A binder for this site on a T9SS type A sorting domain-containing protein from Cyanobacteriota faced a mixed chemical problem. Leucines and valines lay among arginines, acids and small polar residues, spread over strands and loops, so nonpolar surface had to be covered without leaving polar groups buried and unpaired. Every structure and outcome described here was computed, and none came from measurement.

Target sequence: MPARSSPLAALSVRTVARASQQEPGGTLGSALRVRPIPGKFNRLDSVSRSDRDLYRLVVKNPSTMQIVFRKSGAPTVQLAVLNARGRVLRFGGQKLSFPVLGGVRKFSLTGLMPSTYFVRVSTASSAPVNYRLRLSVSNLPTS

Starting minibinder, 67 residues: QRDYQYELAFKYKGDDYELLYLAKKGIFWMEKNGKPLPIKNGIKSDASKEEIIEEMKKLALKLAKKQ

Backbone model:
């Protein structure tokens, strides 16, 4: 379609192969491995009552992790960070399990020690809830 | 089939828009200035690449004009 003849022709749609073809599973063992670490990870996906998503992060250096989570629509989504045993991580005395009611949850974990962590996305909604998960992990500078 | 993400970004009246469509899962996502907006789309699960591209362009113009 020639770009010069209409507003639709001026827009350019780009197609991008997803970095990972695997789906985030609902268990620790089926969790989608986040790569690269350190680095940035972006995922567009969905969850429902029967189809929660887990992401595995293998952190090898003391790090800052930033999480930006957005969901679409009204249903509540539960966002949690889990330790290597799959239990909700306590960080600075706070349990990292949050209901996402207003469409966005954003936070940072500074001083995250080397370990395996998981991010879990879940919902009680029978209808699928779409979400966009952004993770950023950077090594702490040595002091 | 391979899992492709269709992406359309544009600026309209000073606002930045981003539309994403994950064809394999039928997930459609729109942001205005980094904030997600709910959107319904008519993209069929068996739509061709050309049909997806055309529908995304139509949705982009429709939604930008409503914002």
């Amino acid at each position: 379609m020639p770009a010069r003849s209409s507003p639709l022709a001026a827009l350019s749609v780009r197609t991008v192969a997803r970095a990972s073809q695997q789906e985030p599973g609902g268990t620790l063992g089926s969790a989608l491995r986040v790569r690269p670490i350190p680095g940035k990870f972006n995922r567009l996906d969905s969850v429902s009552r029967s189809d929660r998503d887990l992401y595995r992060l293998v952190v090898k250096n003391p790090s800052t992790m930033q999480i930006v989570f957005r969901k679409s629509g009204a249903p509540t989504v539960q966002l949690a960070v889990l330790n290597a045993r799959g239990r909700v991580l306590r960080f600075g005395g706070q349990k990292l399990s949050f209901p996402v009611l207003g469409g966005v949850r954003k936070f940072s974990l500074t001083g995250l020690m080397p370990s395996t962590y998981f991010v879990r996305v879940s919902t009680a909604s029978s209808a699928p809830v779409n979400y966009r998960l952004r993770l950023s992990v950077s090594n702490l500078p040595t002091s | 089939q391979r899992d492709y993400q269709y992406e359309l970004a544009f600026k309209y009246k000073g606002d930045d828009y981003e539309l994403l469509y994950l064809a394999k899962k039928g997930i459609f996502w729109m942001e205005k200035n980094g904030k997600p907006l709910p959107i319904k789309n008519g993209i069929k699960s068996d739509a061709s690449k050309e049909e997806i591209i055309e529908e995304m362009k139509k949705l982009a113009l429709k939604l930008a004009k409503k914002q």

In the starting model, the binder's first strand paired with the target backbone at R14 and V16. Its second and third strands covered the region around target L44 and R132, and its helix lay against target P7, L8, L11 and V13. A script chose the substitutions, each numbered by binder position. Every candidate was built from and compared with the running best, initially the starting design.

## Candidate 1: position 27

The first substitution was I to A at position 27, in the third strand, where isoleucine rested against target L44, D45 and N130. The candidate was predicted to bind far worse and was dropped. It could not be placed reliably on the target, but a methyl group probably left too much of this patch uncovered.

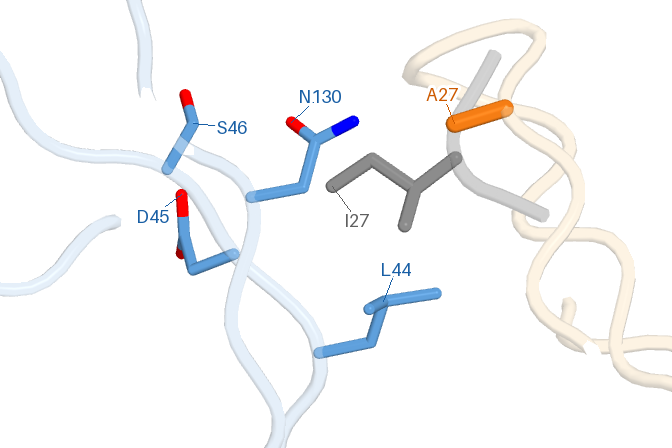
I to A at position 27, with the old side chain gray, the new one orange, and target L44, D45, S46 and N130 blue. Only one of the repeated predictions is pictured each time, with dashes for its possible hydrogen bonds; a bond that most other predictions lack is treated as absent in the text.

## Candidate 2: positions 8 and 54

L to R at position 8 came with E to D at position 54. The first-strand leucine touched target L11 and V13, while the helical glutamate only grazed target L8. The calculation showed no clear preference, and the running best stood. Binder R8 kept both contacts and hydrogen-bonded to the target L11 backbone, whereas D54 had no lasting partner. Elsewhere, binder D3 lost its polar bonds to target R18, and binder Y4 exchanged target A17 for S20, Q21 and R43. Arginine's long hydrocarbon stem may have stood in for leucine.

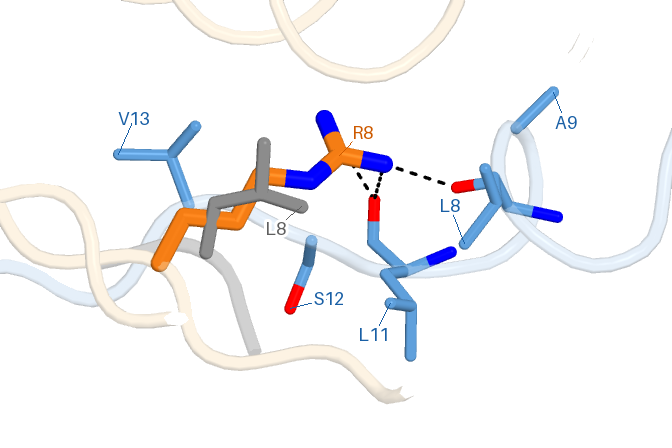
L to R at position 8, with target L8, A9, L11, S12 and V13.

## Candidate 3: positions 31 and 34

This candidate combined E to D at position 31 with G to W at position 34. Third-strand E31 formed a salt bridge with target R132, and the loop glycine's backbone hydrogen-bonded to target R70. The calculation strongly disfavored the pair, which was discarded. No dependable complex emerged. The shorter acid may have fallen short of its partner, or tryptophan may have strained the loop.

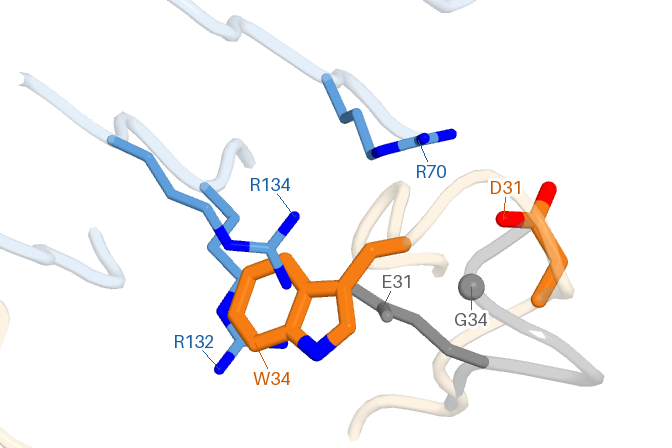
E to D at position 31 and G to W at position 34, laid onto the earlier design's pose beside target R70, R132 and R134.

## Candidate 4: position 8

L to D at position 8 again replaced the leucine lying against target L11 and V13. Predicted binding was worse, and leucine stayed. The binder's placement was uncertain, but aspartate, unlike arginine, carries its charge close to the backbone and probably offered these nonpolar residues little to pack against.

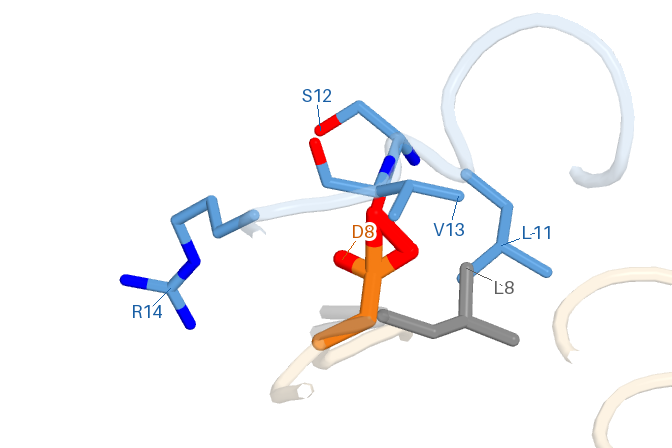
L to D at position 8, with target L11, S12, V13 and R14.

## Candidate 5: position 6

In the first strand, Y to R at position 6 replaced a ring that covered target V13 and T15. The substitution was heavily disfavored by the calculation and was not kept. No binding geometry could be trusted. Lost aromatic packing and a new positive charge near target R14 were both plausible causes.

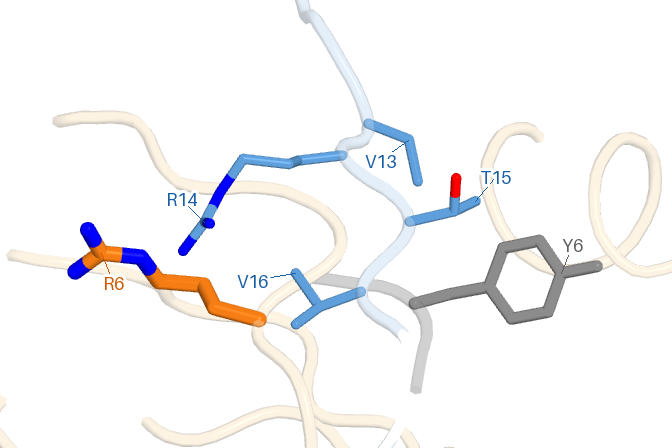
Y to R at position 6, laid onto the earlier design's pose beside target V13, R14, T15 and V16.

## Candidate 6: positions 53 and 58

Two helix substitutions, I to V at position 53 and K to E at position 58, altered residues touching target V13 and L8, respectively. The candidate was predicted to bind about as well, and neither was adopted. Valine still reached target V13, glutamate made no stable contact, and binder Q5 gained a hydrogen bond to the target N42 backbone. The lysine's contact appeared dispensable.

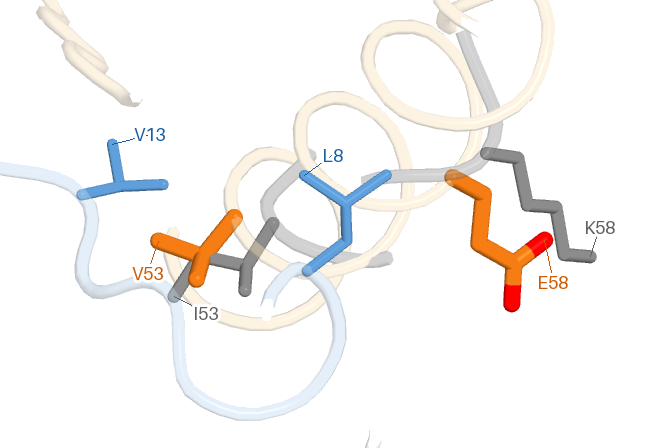
I to V at position 53 and K to E at position 58, with target L8 and V13.

## Candidate 7: position 27

I to Y at position 27 put an aromatic ring where isoleucine met target L44, D45 and N130. The calculation disfavored it, though less severely than alanine, and isoleucine remained. Its contacts could not be assigned reliably. Tyrosine perhaps supplied some nonpolar surface, but in a shape that fitted poorly.

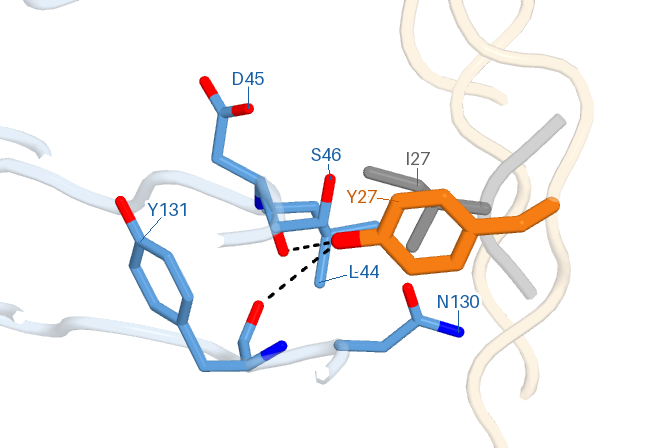
I to Y at position 27, with target L44, D45, S46, N130 and Y131.

## Candidate 8: positions 4 and 61

Y to L at position 4 accompanied L to E at position 61. The first-strand tyrosine contacted target A17, and the helical leucine contacted target P7, L8 and L11. Predicted binding was essentially unchanged, so the running best stood. Binder L4 still met target A17, but E61 retained only target L8, and binder K57 lost its hold on target L11. These helix contacts seemed to contribute little.

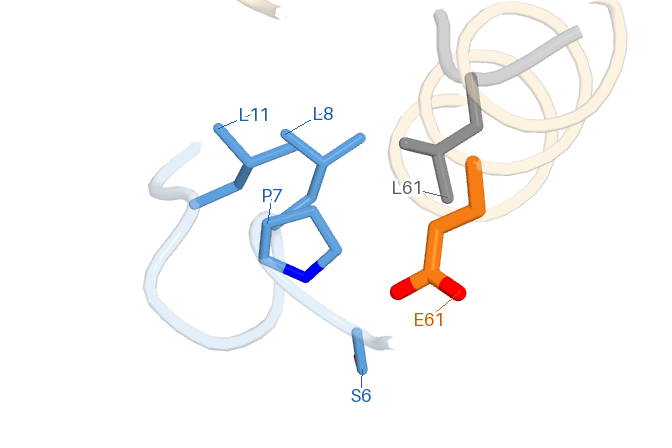
L to E at position 61, with target S6, P7, L8 and L11.

## Candidate 9: position 29

W to H at position 29 changed a third-strand residue nestled among target L44, R70, K71, S72, N130, Y131 and R132. Far worse binding was predicted, and the candidate was set aside. The modelled complex was unreliable. Histidine's small, polar ring was probably a poor match for the leucine and the hydrocarbon stems of the basic residues there.

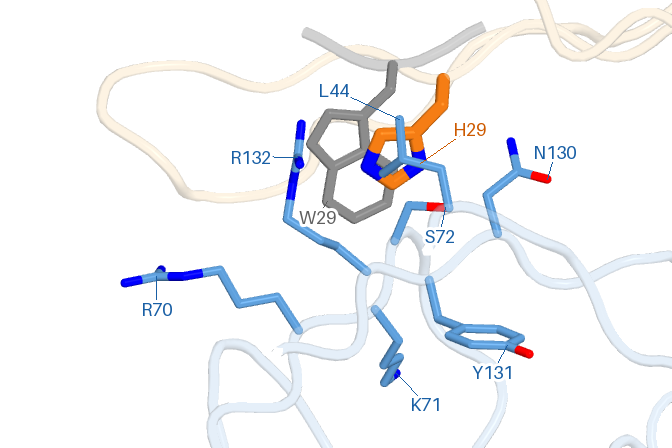
W to H at position 29, with target L44, R70 to S72 and N130 to R132.

## Candidate 10: position 56

In the helix, M to L at position 56 replaced a side chain leaning on target V13. The calculation neither favored nor disfavored it, and methionine was retained. Leucine scarcely reached target V13. Binder Q5 gained hydrogen bonds to target R18 and the N42 backbone, while binder E7 lost its packing against target V16. These changes were either minor or offset one another.

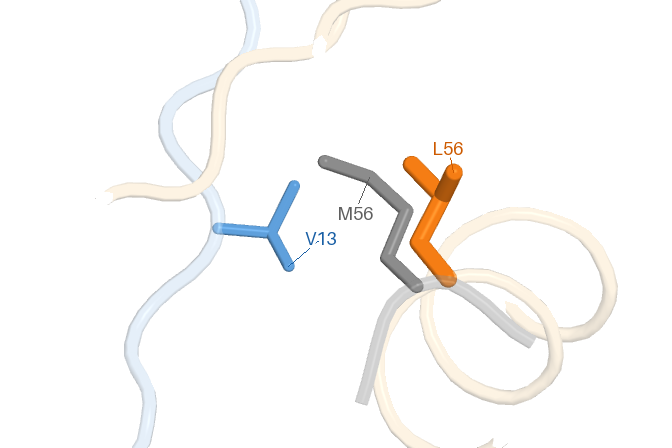
M to L at position 56, with target V13.

## Candidate 11: positions 7 and 20

E to K at position 7 was paired with L to F at position 20. First-strand E7 made a backbone hydrogen bond and a salt bridge with target R14 and touched V16, while second-strand L20 lay against target L44 and R132. The candidate was predicted to bind much worse and was rejected. It yielded no credible arrangement on the target. Lysine may have repelled target R14, or phenylalanine may have crowded its neighbours, but their effects could not be separated.

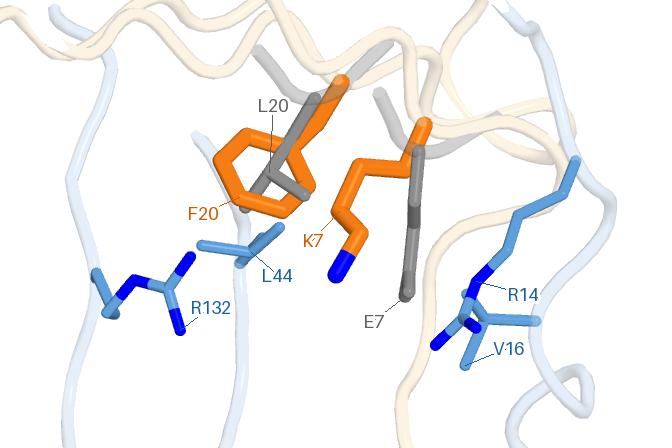
E to K at position 7 and L to F at position 20, with target R14, V16, L44 and R132.

## Candidate 12: position 29

W to E at position 29 placed an acid where tryptophan sat between target L44, R70 to S72 and N130 to R132. It was strongly disfavored by the calculation and went no further. The binder had no well-defined placement. Nearby positive charges apparently could not compensate for the loss of a broad nonpolar ring.

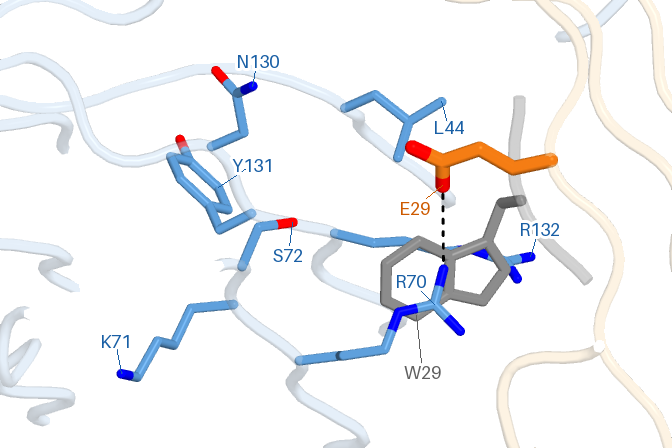
W to E at position 29, with target L44, R70 to S72 and N130 to R132.

## Candidate 13: position 27

I to Q at position 27 introduced an amide in place of the isoleucine contacting target L44, D45 and N130. Binding was predicted to be far worse, leaving the running best unchanged. No trustworthy structure resulted. Together with alanine and tyrosine, glutamine suggested that this patch preferred a medium-sized hydrophobic side chain, perhaps helped by isoleucine's tendency to form strands.

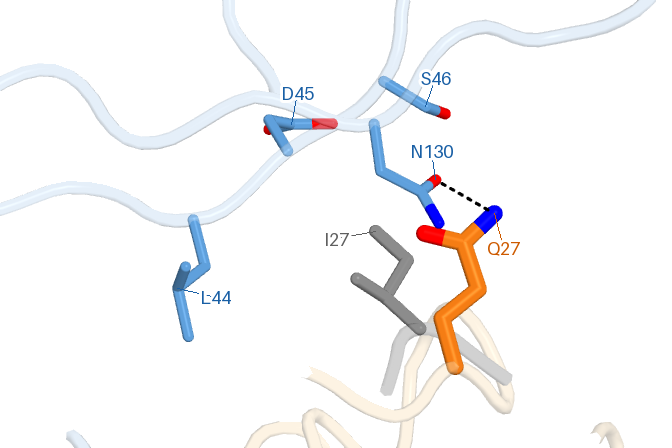
I to Q at position 27, with target L44, D45, S46 and N130.

## Candidate 14: position 29

W to F at position 29 exchanged the indole against target L44, R70 to S72 and N130 to R132 for a phenyl ring. The calculation strongly favored this candidate, which became the running best. Phenylalanine kept all of tryptophan's partners. Binder Q5 now touched target L44, the binder F28 backbone hydrogen-bonded to target N130, and binder P36 met target K71, although binder E7 no longer touched target V16. A compact ring without the polarity of histidine or glutamate may have let the surrounding sheet settle closer.

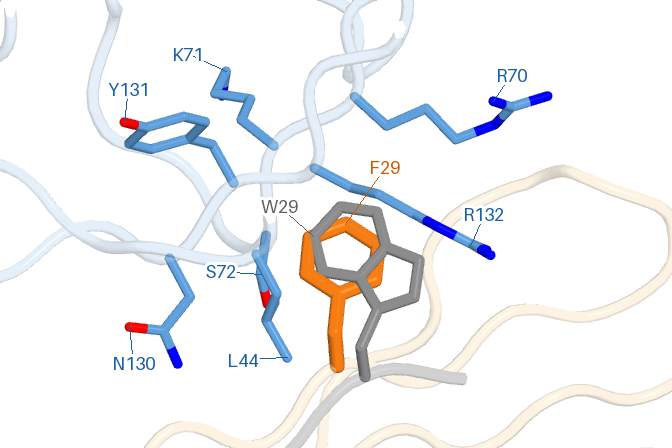
W to F at position 29, with target L44, R70 to S72 and N130 to R132.

## Candidate 15: positions 5 and 28

Q to E at position 5 and F to P at position 28 were added to the F29 design. First-strand Q5 paired with the target V16 backbone and touched L44, while third-strand F28 bonded through its backbone to target N130. The candidate was predicted to bind better, and both substitutions were carried forward. Both hydrogen bonds persisted, and E5 packed against target R18 instead of L44. Binder L20 and I27 lost contact with target L44 and S46, respectively. The acid may have suited the nearby arginine, although no salt bridge appeared, and proline may have stiffened the backbone. Neither was tested alone.

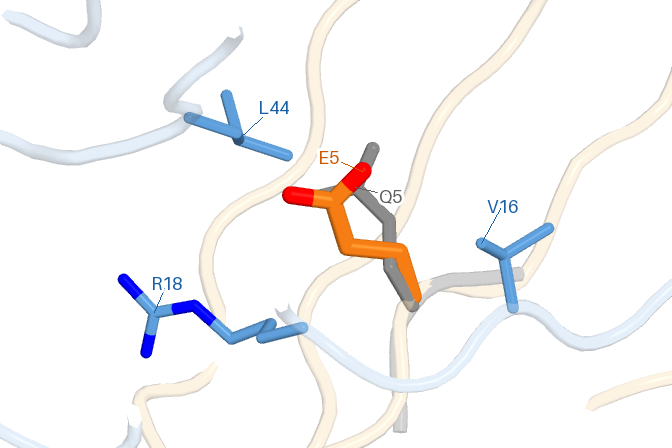
Q to E at position 5, with target V16, R18 and L44.

## Candidate 16: positions 20 and 61

L to F at position 20 was combined with L to D at position 61. In the running best, these leucines touched target R132 and L8, respectively. The pair was sharply disfavored by the calculation and was dropped. F20 still met target R132, D61 shifted to target P7, and binder A9 gained a backbone hydrogen bond with target S12. However, binder E18 lost its salt bridge to target R132, and binder Y6 and M56 left target V13. Phenylalanine was the likelier cause, since it also featured in candidate 11 and an acid at position 61 had been tolerated, but it was never isolated.

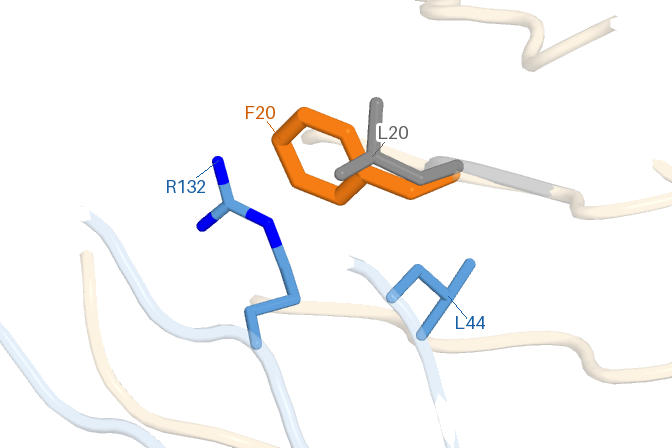
L to F at position 20, with target L44 and R132.

## Candidate 17: position 9

A to S at position 9 added a hydroxyl to a first-strand residue with no persistent target contact. Predicted binding stayed about the same, and alanine was kept. Serine found no steady partner either, probably because the side chain lay outside the interface.

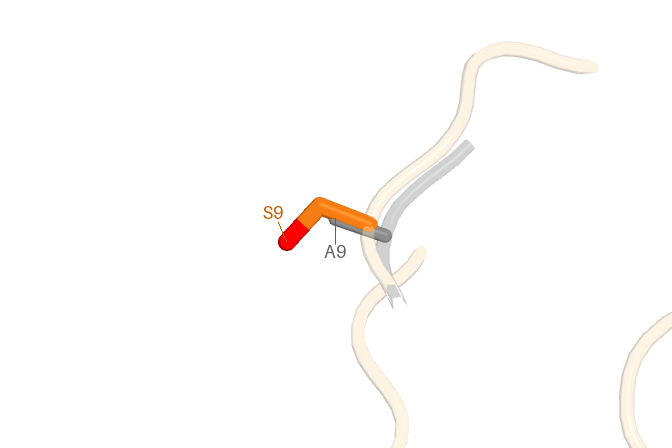
A to S at position 9, with no target residue close enough to be drawn.

## The final design and the target's preferences

The best design overall was candidate 15, carrying Q to E at position 5, F to P at position 28 and W to F at position 29. It was predicted to bind far better than the starting design, and its interface was modelled with confidence.

Final sequence: QRDYEYELAFKYKGDDYELLYLAKKGIPFMEKNGKPLPIKNGIKSDASKEEIIEEMKKLALKLAKKQ

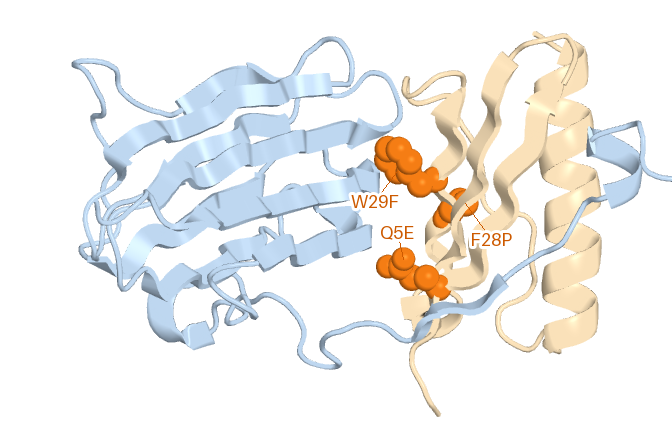
The final complex, with the target pale blue, the binder pale orange and the side chains that differ from the start as orange spheres.

The predictions favored closely fitted hydrophobic side chains on the binder's third strand. Phenylalanine at position 29 best suited the patch formed by target L44, R70 to S72 and N130 to R132, ahead of tryptophan, while histidine and glutamate fared very poorly. At position 27, isoleucine was preferred to smaller, bulkier or polar alternatives. Along the first strand, the favored design paired its backbone with target R14 and V16, presented tyrosine at position 6, and supplied a hydrocarbon stretch at position 8, where arginine was tolerated but aspartate was not. Binder E5 and P28 were favored as a pair.

Around this core, the favored model matched charges, with binder E18 and E31 facing target R132, E31 also reaching target R70, and binder K25 facing target E23 and D45, although no salt bridge was tested in isolation. Positions 4 and 9 and several helix positions were more forgiving. The predictions argued against arginine at position 6 and, on the evidence of paired substitutions only, against lysine at 7, phenylalanine at 20, aspartate at 31 or 61, and tryptophan at 34.